Tuning a minibinder against orotate phosphoribosyltransferase

The target, a bacterial orotate phosphoribosyltransferase: MLSNEDIKQILIKNQVLLDGHFLLTSGRHSRFYFEKFRVLQQPADAALFCRTIAEHLKGTDIDTVAGPTTGGIIIAFEVAREMGKKAIYAERTPDGRGFLRGMSLAKDEKVLVVDDVMTTGGSVLETIEAVKKAGAELKGVAVFIDRSAEKPDFGAPFFSLYHEKVETFDPENCPLCQQGIPLAKHGSSPKK

The starting binder, 84 residues long: MRRVEELMKEVKELLRLVDKANTAETLDEREKALEEFKKKFKELRRALFANGVFEEMEKEYEDILEMYMEAKNMVERKKRRAAQ

In silico complex, binder last:
Amino acid sequence: MLSNEDIKQILIKNQVLLDGHFLLTSGRHSRFYFEKFRVLQQPADAALFCRTIAEHLKGTDIDTVAGPTTGGIIIAFEVAREMGKKAIYAERTPDGRGFLRGMSLAKDEKVLVVDDVMTTGGSVLETIEAVKKAGAELKGVAVFIDRSAEKPDFGAPFFSLYHEKVETFDPENCPLCQQGIPLAKHGSSPKK
Amino acid sequence: MRRVEELMKEVKELLRLVDKANTAETLDEREKALEEFKKKFKELRRALFANGVFEEMEKEYEDILEMYMEAKNMVERKKRRAAQ
Repeated sequence: MLSNEDIKQILIKNQVLLDGHFLLTSGRHSRFYFEKFRVLQQPADAALFCRTIAEHLKGTDIDTVAGPTTGGIIIAFEVAREMGKKAIYAERTPDGRGFLRGMSLAKDEKVLVVDDVMTTGGSVLETIEAVKKAGAELKGVAVFIDRSAEKPDFGAPFFSLYHEKVETFDPENCPLCQQGIPLAKHGSSPKK
Repeated sequence: MRRVEELMKEVKELLRLVDKANTAETLDEREKALEEFKKKFKELRRALFANGVFEEMEKEYEDILEMYMEAKNMVERKKRRAAQ
């Protein structure tokens, strides 16, 4: 079983977890920034993460793995492949998320919801709502990276490969500013 | 472009509402900010689809949703403590 540190080193190796000085959308500063799609560009590492999820859930009665677009498509497919199950994905709609393109879940179908990165679980919750609207049963939630401050309560078991509470700083009292480390804007390269 | 400028104004208003939910003195003020956020966030989502710019602003959308969920969870914890 991969340790939390082993997983962290894989994330750093793939430049998913960036170490620097970042300006967040909130206006706060952070030492760390997540480029969440980068692990999905390395299929061997992504498959290893998905196999670890599948192994953890080996005793769970699952019919289908569901994930939100876009990263969740890949993750749901690979986890379902490892488990020998069906995969489905929830697309954004004007009213939340739904199963489109003729995809559906049967009443009482047993569903595992998966995603790549979760802070408070907004996309996960939207996917869960779509599962419940279809009359299906939520059996669990699994993510690669849990960044939440508190353990989420989805009304079903929750598993994450890696959990790290993200420390953020007020711009007026930021130790990285005090060290003179250049600030990078959210979604831009780490430079002036 | 007019669409981007209008949507950025809505993003800034949503950020103000989350800040109010996190910092207002009373629980009632915090809850009111969260309810107003919910209405305006739904409007933003629909506007992003109507203007075909959801992908361009997806990061802002996701970040703001996560900030709202954090504020909502904090307010709900405070409500449970007050009810005990």

The binder's second helix rests on a target loop running from Arg92 to Gly96. Its third helix meets target Arg92 too, crosses the target's Thr120 to Glu126 stretch, and reaches target Thr25, Ser26 and Glu150. All structures and binding changes here are computed, not measured. Each round makes swaps in the parent, the best binder so far.

Do p.Arg45Leu and p.Met67Ile bring stronger binding than the parent's?

Prediction: No, binding is about the same, and the parent stays. Binder Leu45 still touches target Pro94 and Asp95 but cannot make arginine's hydrogen bond to the Pro94 backbone. Binder Ile67 loses methionine's contact with target Ser26. Both contacts appear dispensable here.

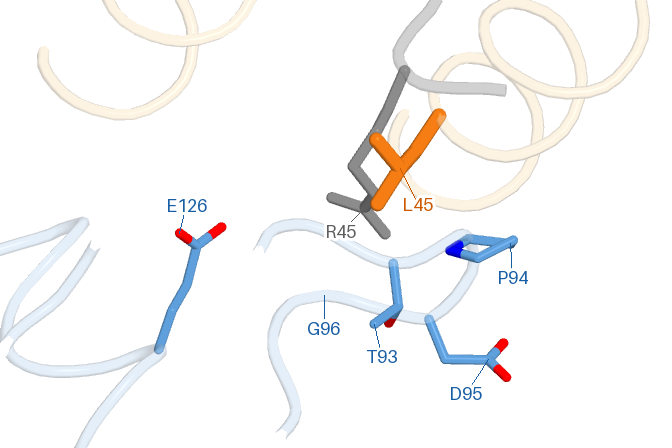
The p.Arg45Leu swap near target Pro94 and Asp95, with the old side chain gray, the new one orange and target residues blue. Only one of the repeated predictions is pictured each time, with dashes for its possible hydrogen bonds; a bond that most other predictions lack is treated as absent in the text.

How is binding affected by p.Arg46Glu, p.Phe49Thr and p.Glu66Phe?

Prediction: Negatively, and the variant cannot be placed reliably. In the parent, binder Arg46 pairs with target Asp95, binder Phe49 covers the Arg92 loop, and binder Glu66 hydrogen-bonds to the target backbone from Thr120 to Gly122. Charge reversal, reduced packing or lost hydrogen bonds could each be responsible.

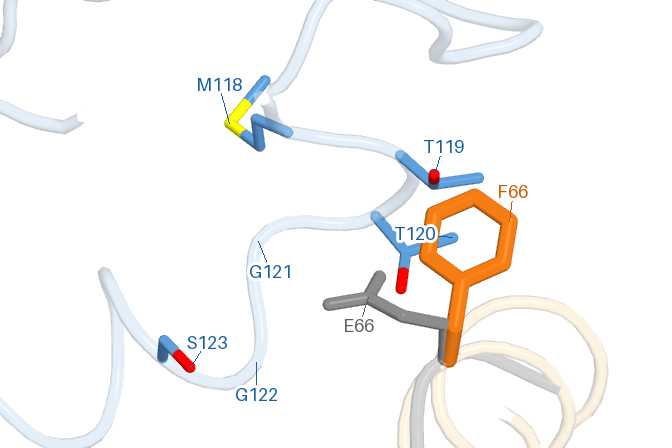
The p.Glu66Phe swap, laid onto the parent's pose, beside target Thr120 to Gly122.

Would p.Arg46Gly with p.Glu58Ile make the binder better?

Prediction: Probably not; it looks worse, and its pose is uncertain. Binder Arg46 and Glu58 form salt bridges with target Asp95 and Arg92, respectively, which neither replacement can do. Glycine may also loosen the helix.

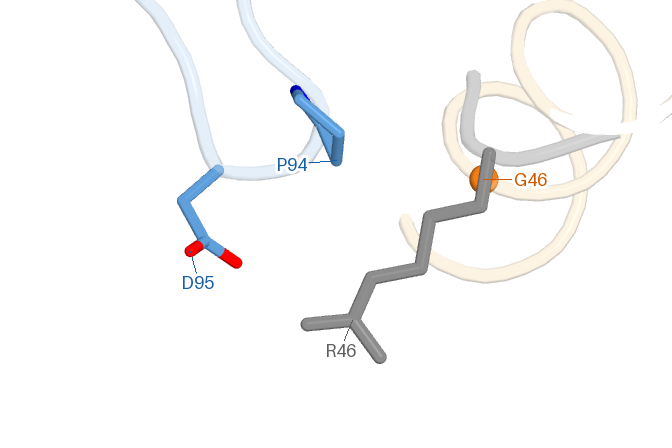
The p.Arg46Gly swap near target Pro94 and Asp95.

Do p.Phe49Asn and p.Glu62Trp weaken or strengthen the association?

Prediction: They weaken it, leaving no dependable pose. Binder Phe49 and Glu62 both engage target Arg92 in the parent, one through its ring and the other through its charge, so the swaps plausibly remove both holds at once.

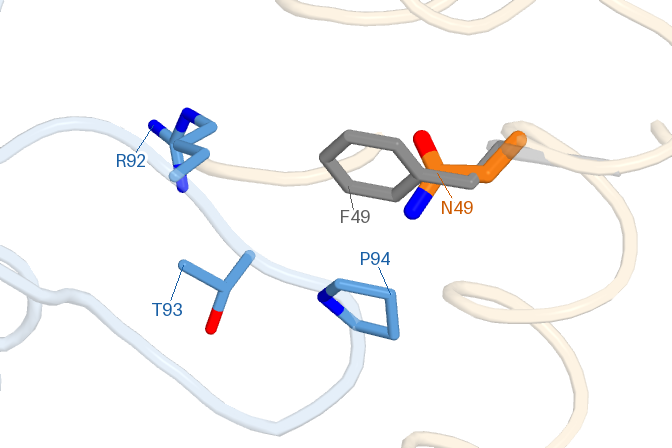
The p.Phe49Asn swap, overlaid on the parent's pose, with target Arg92, Thr93 and Pro94.

If the parent acquires p.Arg45Leu and p.Leu65Phe, which way does binding move?

Prediction: Upward, most likely, and this becomes the parent. Where binder Leu65 touches only target Gly122, phenylalanine also reaches target Arg92 and Glu126. The pose shifts: binder Leu45 keeps target Pro94, binder Glu62 gains a salt bridge to target Arg97, and binder Phe49 leaves the loop. The larger ring is the likelier cause, since Leu45 also appears in a neutral round, but neither swap is tested alone.

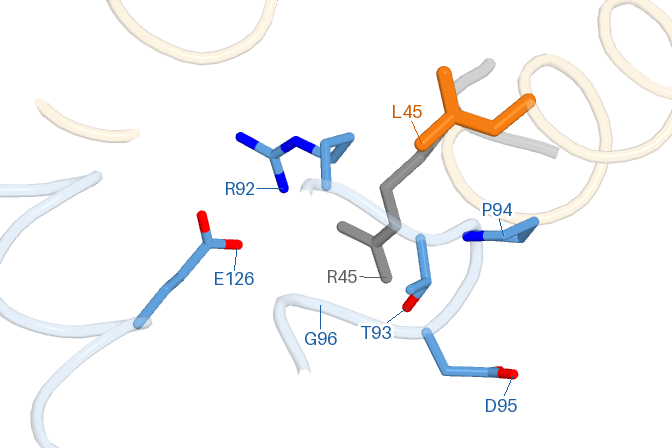
The p.Arg45Leu swap beside the target's Arg92 to Gly96 loop.

Is a variant with p.Met1Tyr, p.Leu45Gly and p.Phe65His a downgrade?

Prediction: Yes, a downgrade, with no trustworthy pose. Binder Met1 has no stable contact to lose. Glycine removes the side chain resting on target Pro94, and the smaller, more polar histidine may fit less well over target Gly122.

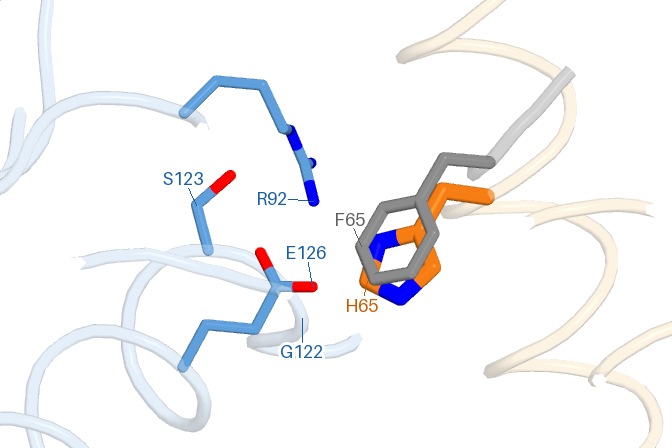
The p.Phe65His swap among target Arg92, Gly122 and Glu126.

Do p.Leu45Thr, p.Glu56Trp and p.Glu58Leu produce stronger binding?

Prediction: No, binding weakens greatly, and the placement is unreliable. In the parent, binder Leu45 touches target Pro94, while binder Glu56 and Glu58 make little or no contact. That hardly explains so large a drop; losing two negative charges near an arginine-bearing loop may contribute.

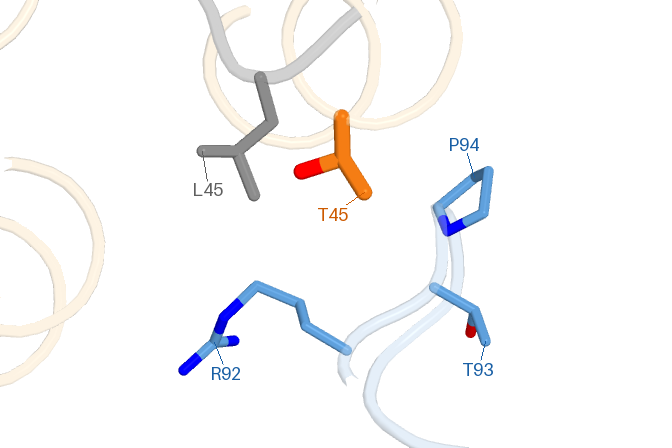
The p.Leu45Thr swap near target Arg92, Thr93 and Pro94.

How is binding affected by p.Lys38Arg and p.Arg46Lys?

Prediction: It isn't, really, so the parent stays. Binder position 38 remains off the interface. Binder Lys46 lies against target Pro94 without arginine's salt bridge to target Asp95, a loss that new packing by binder Lys42 and Leu45 may offset.

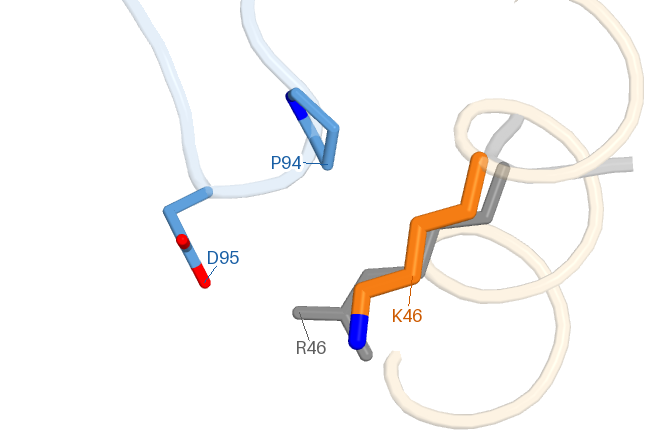
The p.Arg46Lys swap beside target Pro94 and Asp95.

Would p.Glu29Lys, p.Arg46Lys and p.Met67Ile make the binder better?

Prediction: Probably, yes, and all three carry forward. Binder Ile67 settles against target Ser26, which methionine only grazes in this parent. Binder Lys46 again keeps target Pro94 without the salt bridge, and binder Lys29 has no lasting contact. The swaps at 46 and 67 each appear in a neutral round, so the source of the gain is unclear.

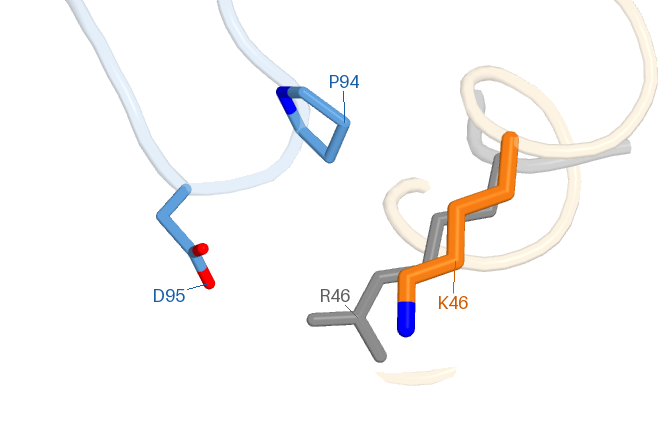
The p.Arg46Lys swap with target Pro94 and Asp95.

Do p.Glu62Trp and p.Asn73Leu weaken or strengthen the association?

Prediction: They weaken it sharply, and no reliable pose emerges. Binder Glu62 bridges target Arg92 and Arg97, while binder Asn73 hydrogen-bonds to the target's Thr120 backbone. These hydrophobic replacements probably leave those polar groups without partners.

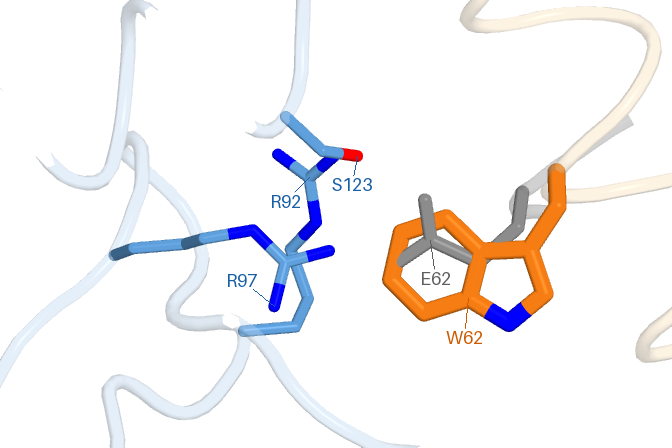
The p.Glu62Trp swap near target Arg92, Arg97 and Ser123.

If the parent takes on p.Asn22Asp and p.Val75Leu, where does binding go?

Prediction: Probably nowhere, and neither swap is kept. These binder positions, in a loop and the third helix, make no steady contact before or after.

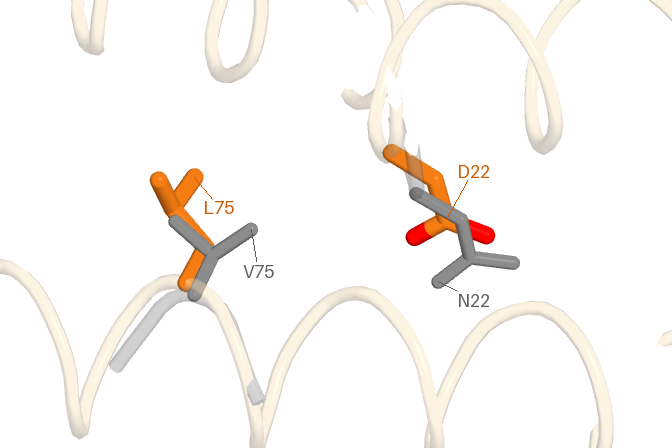
The p.Asn22Asp and p.Val75Leu swaps, with no target residue close enough to draw.

Should p.Thr26Gln with p.Ala82Leu be considered a downgrade?

Prediction: No, an upgrade, and the new parent. Neither position holds the target, so the effect is presumably indirect. Binder Lys12, on the first helix, gains a hydrogen bond to the target's Thr25 backbone, and binder Asp19 pairs with target Arg28. Meanwhile, binder Lys42 and Leu45 give up some contact with the target's Arg92 loop.

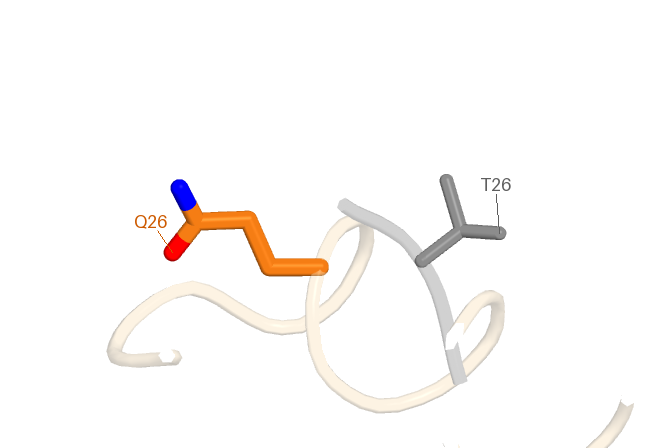
The p.Thr26Gln swap, with no target residue within drawing range.

Do p.Gln26Glu and p.Met57Asn bring stronger binding than the parent's?

Prediction: Yes, stronger binding results, and both are kept. Again, neither position has a stable target contact. Binder Phe49 regains target Arg92 and Thr93 as binder Phe54 and Phe65 cede contacts on that loop. The contacts do not reveal why the swaps favor this arrangement.

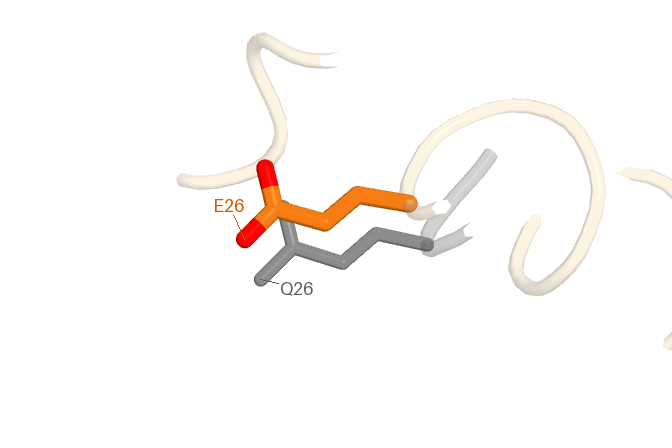
The p.Gln26Glu swap, with no target residue near enough to show.

How is binding affected by p.Lys12Glu and p.Glu62Gly?

Prediction: Negatively. Binder Glu12 still touches target Ser26 but cannot donate lysine's hydrogen bond to the target's Thr25 backbone. Binder Gly62 forfeits the salt bridges to target Arg92 and Arg97. Every variant replacing Glu62 fares worse, suggesting that its charge matters, though other swaps always accompany it.

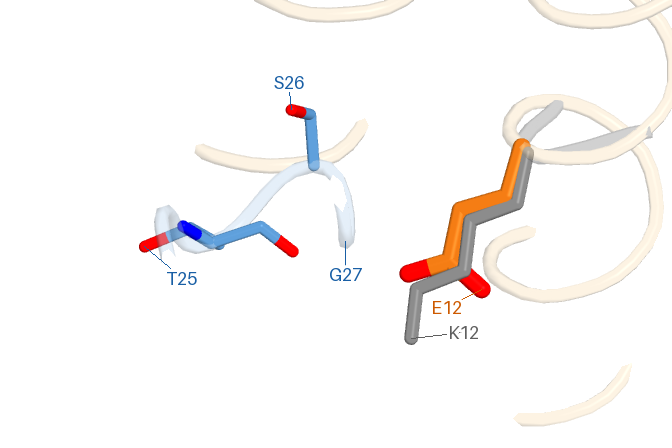
The p.Lys12Glu swap beside target Thr25, Ser26 and Gly27.

Would p.Lys46Arg and p.Glu70Leu improve the binder?

Prediction: Probably not; it looks unchanged, and the parent stays. In this parent, binder Lys46 does pair with target Asp95, and arginine does likewise. Binder Leu70 loses glutamate's salt bridge to target Arg28 and hydrogen bond to target Thr168, apparently at little cost.

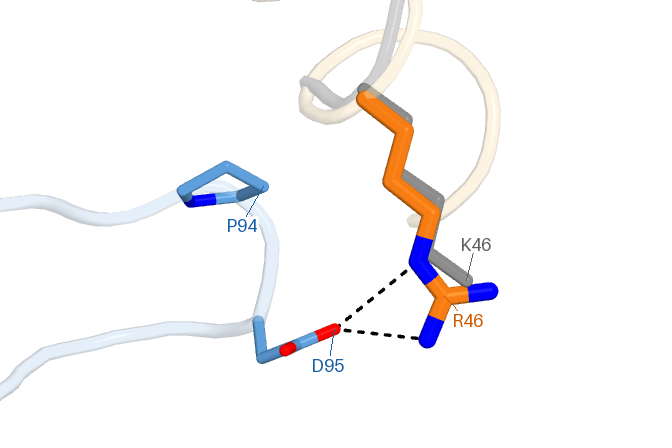
The p.Lys46Arg swap near target Pro94 and Asp95.

Do p.Lys46Ala, p.Tyr61Gln and p.Asn73Ser weaken or strengthen the association?

Prediction: They weaken it severely. Binder Ala46 cannot pair with target Asp95, binder Gln61 only brushes target Arg92 where tyrosine lies against it, and binder Ser73 seems too short to reach the target's Thr120 backbone. The losses may well add up.

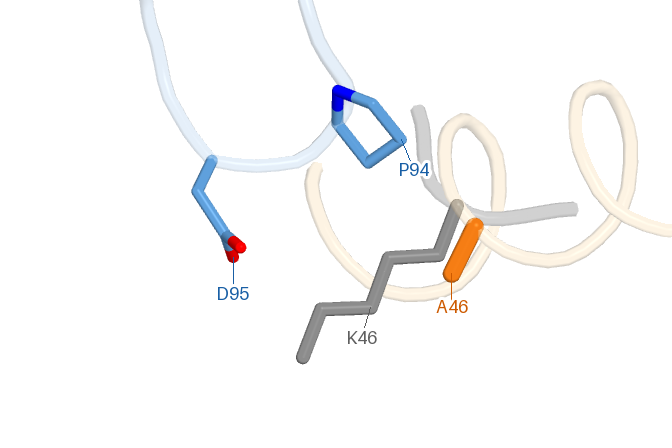
The p.Lys46Ala swap beside target Pro94 and Asp95.

If the parent acquires p.Phe49Trp and p.Ile67Gln, which way does binding move?

Prediction: Downward, most likely. Binder Trp49 keeps target Pro94 but loses target Arg92 and Thr93, perhaps because its bulkier ring fits poorly. Polar Gln67 in the binder gives up isoleucine's packing against target Thr25 and Ser26.

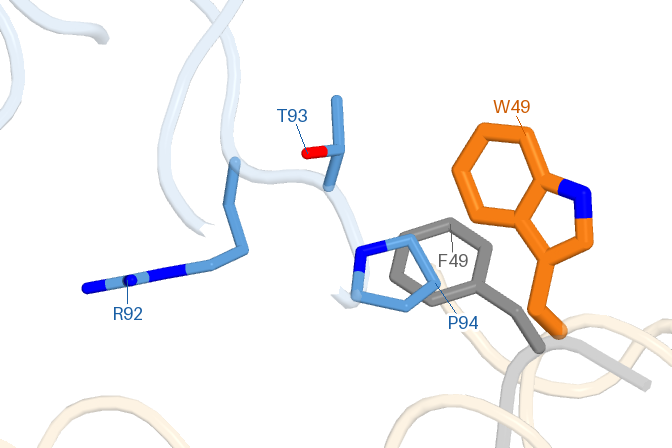
The p.Phe49Trp swap with target Arg92, Thr93 and Pro94.

The best design overall comes from the round with p.Gln26Glu and p.Met57Asn: MRRVEELMKEVKELLRLVDKANTAEELDKREKALEEFKKKFKELLKALFANGVFEENEKEYEDIFEIYMEAKNMVERKKRRLAQ

Relative to the start, it carries p.Thr26Glu, p.Glu29Lys, p.Arg45Leu, p.Arg46Lys, p.Met57Asn, p.Leu65Phe, p.Met67Ile and p.Ala82Leu. It is predicted to bind far better, with a confidently modelled interface.

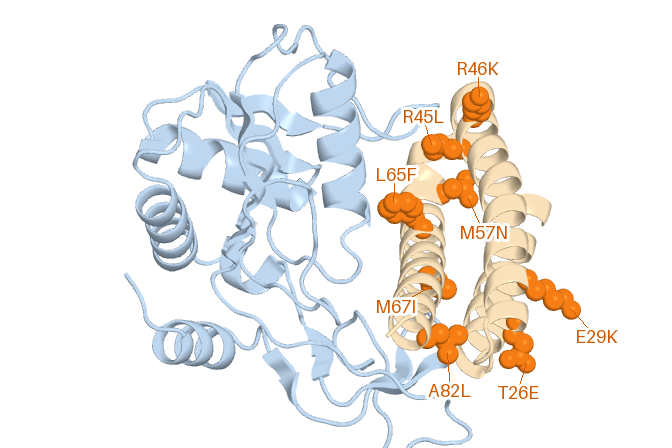
The final complex, with the target pale blue, the binder pale orange and side chains that differ from the start as orange spheres.

The predictions favor a binder that meets the target's Arg92 loop with both charge and packing: glutamate at binder position 62 for target Arg92 and Arg97, lysine or arginine at 46 for target Asp95, and leucine at 45, phenylalanine at 49 and tyrosine at 61 against the loop. They also favor binder Phe65 over target Gly122, and binder Glu66 and Asn73 as hydrogen-bond partners for target Thr120. Binder Lys12, Asp19 and Ile67 suit the target's Thr25 to Arg28 stretch, while binder Glu70 looks replaceable.

Because the swaps come in groups, these preferences are inferences. Within that limit, the predictions argue against removing the charges at binder positions 46 and 62, replacing the phenylalanine at 49, putting glycine into the contacting helices, or trading the partners of target Thr120 for hydrophobic side chains.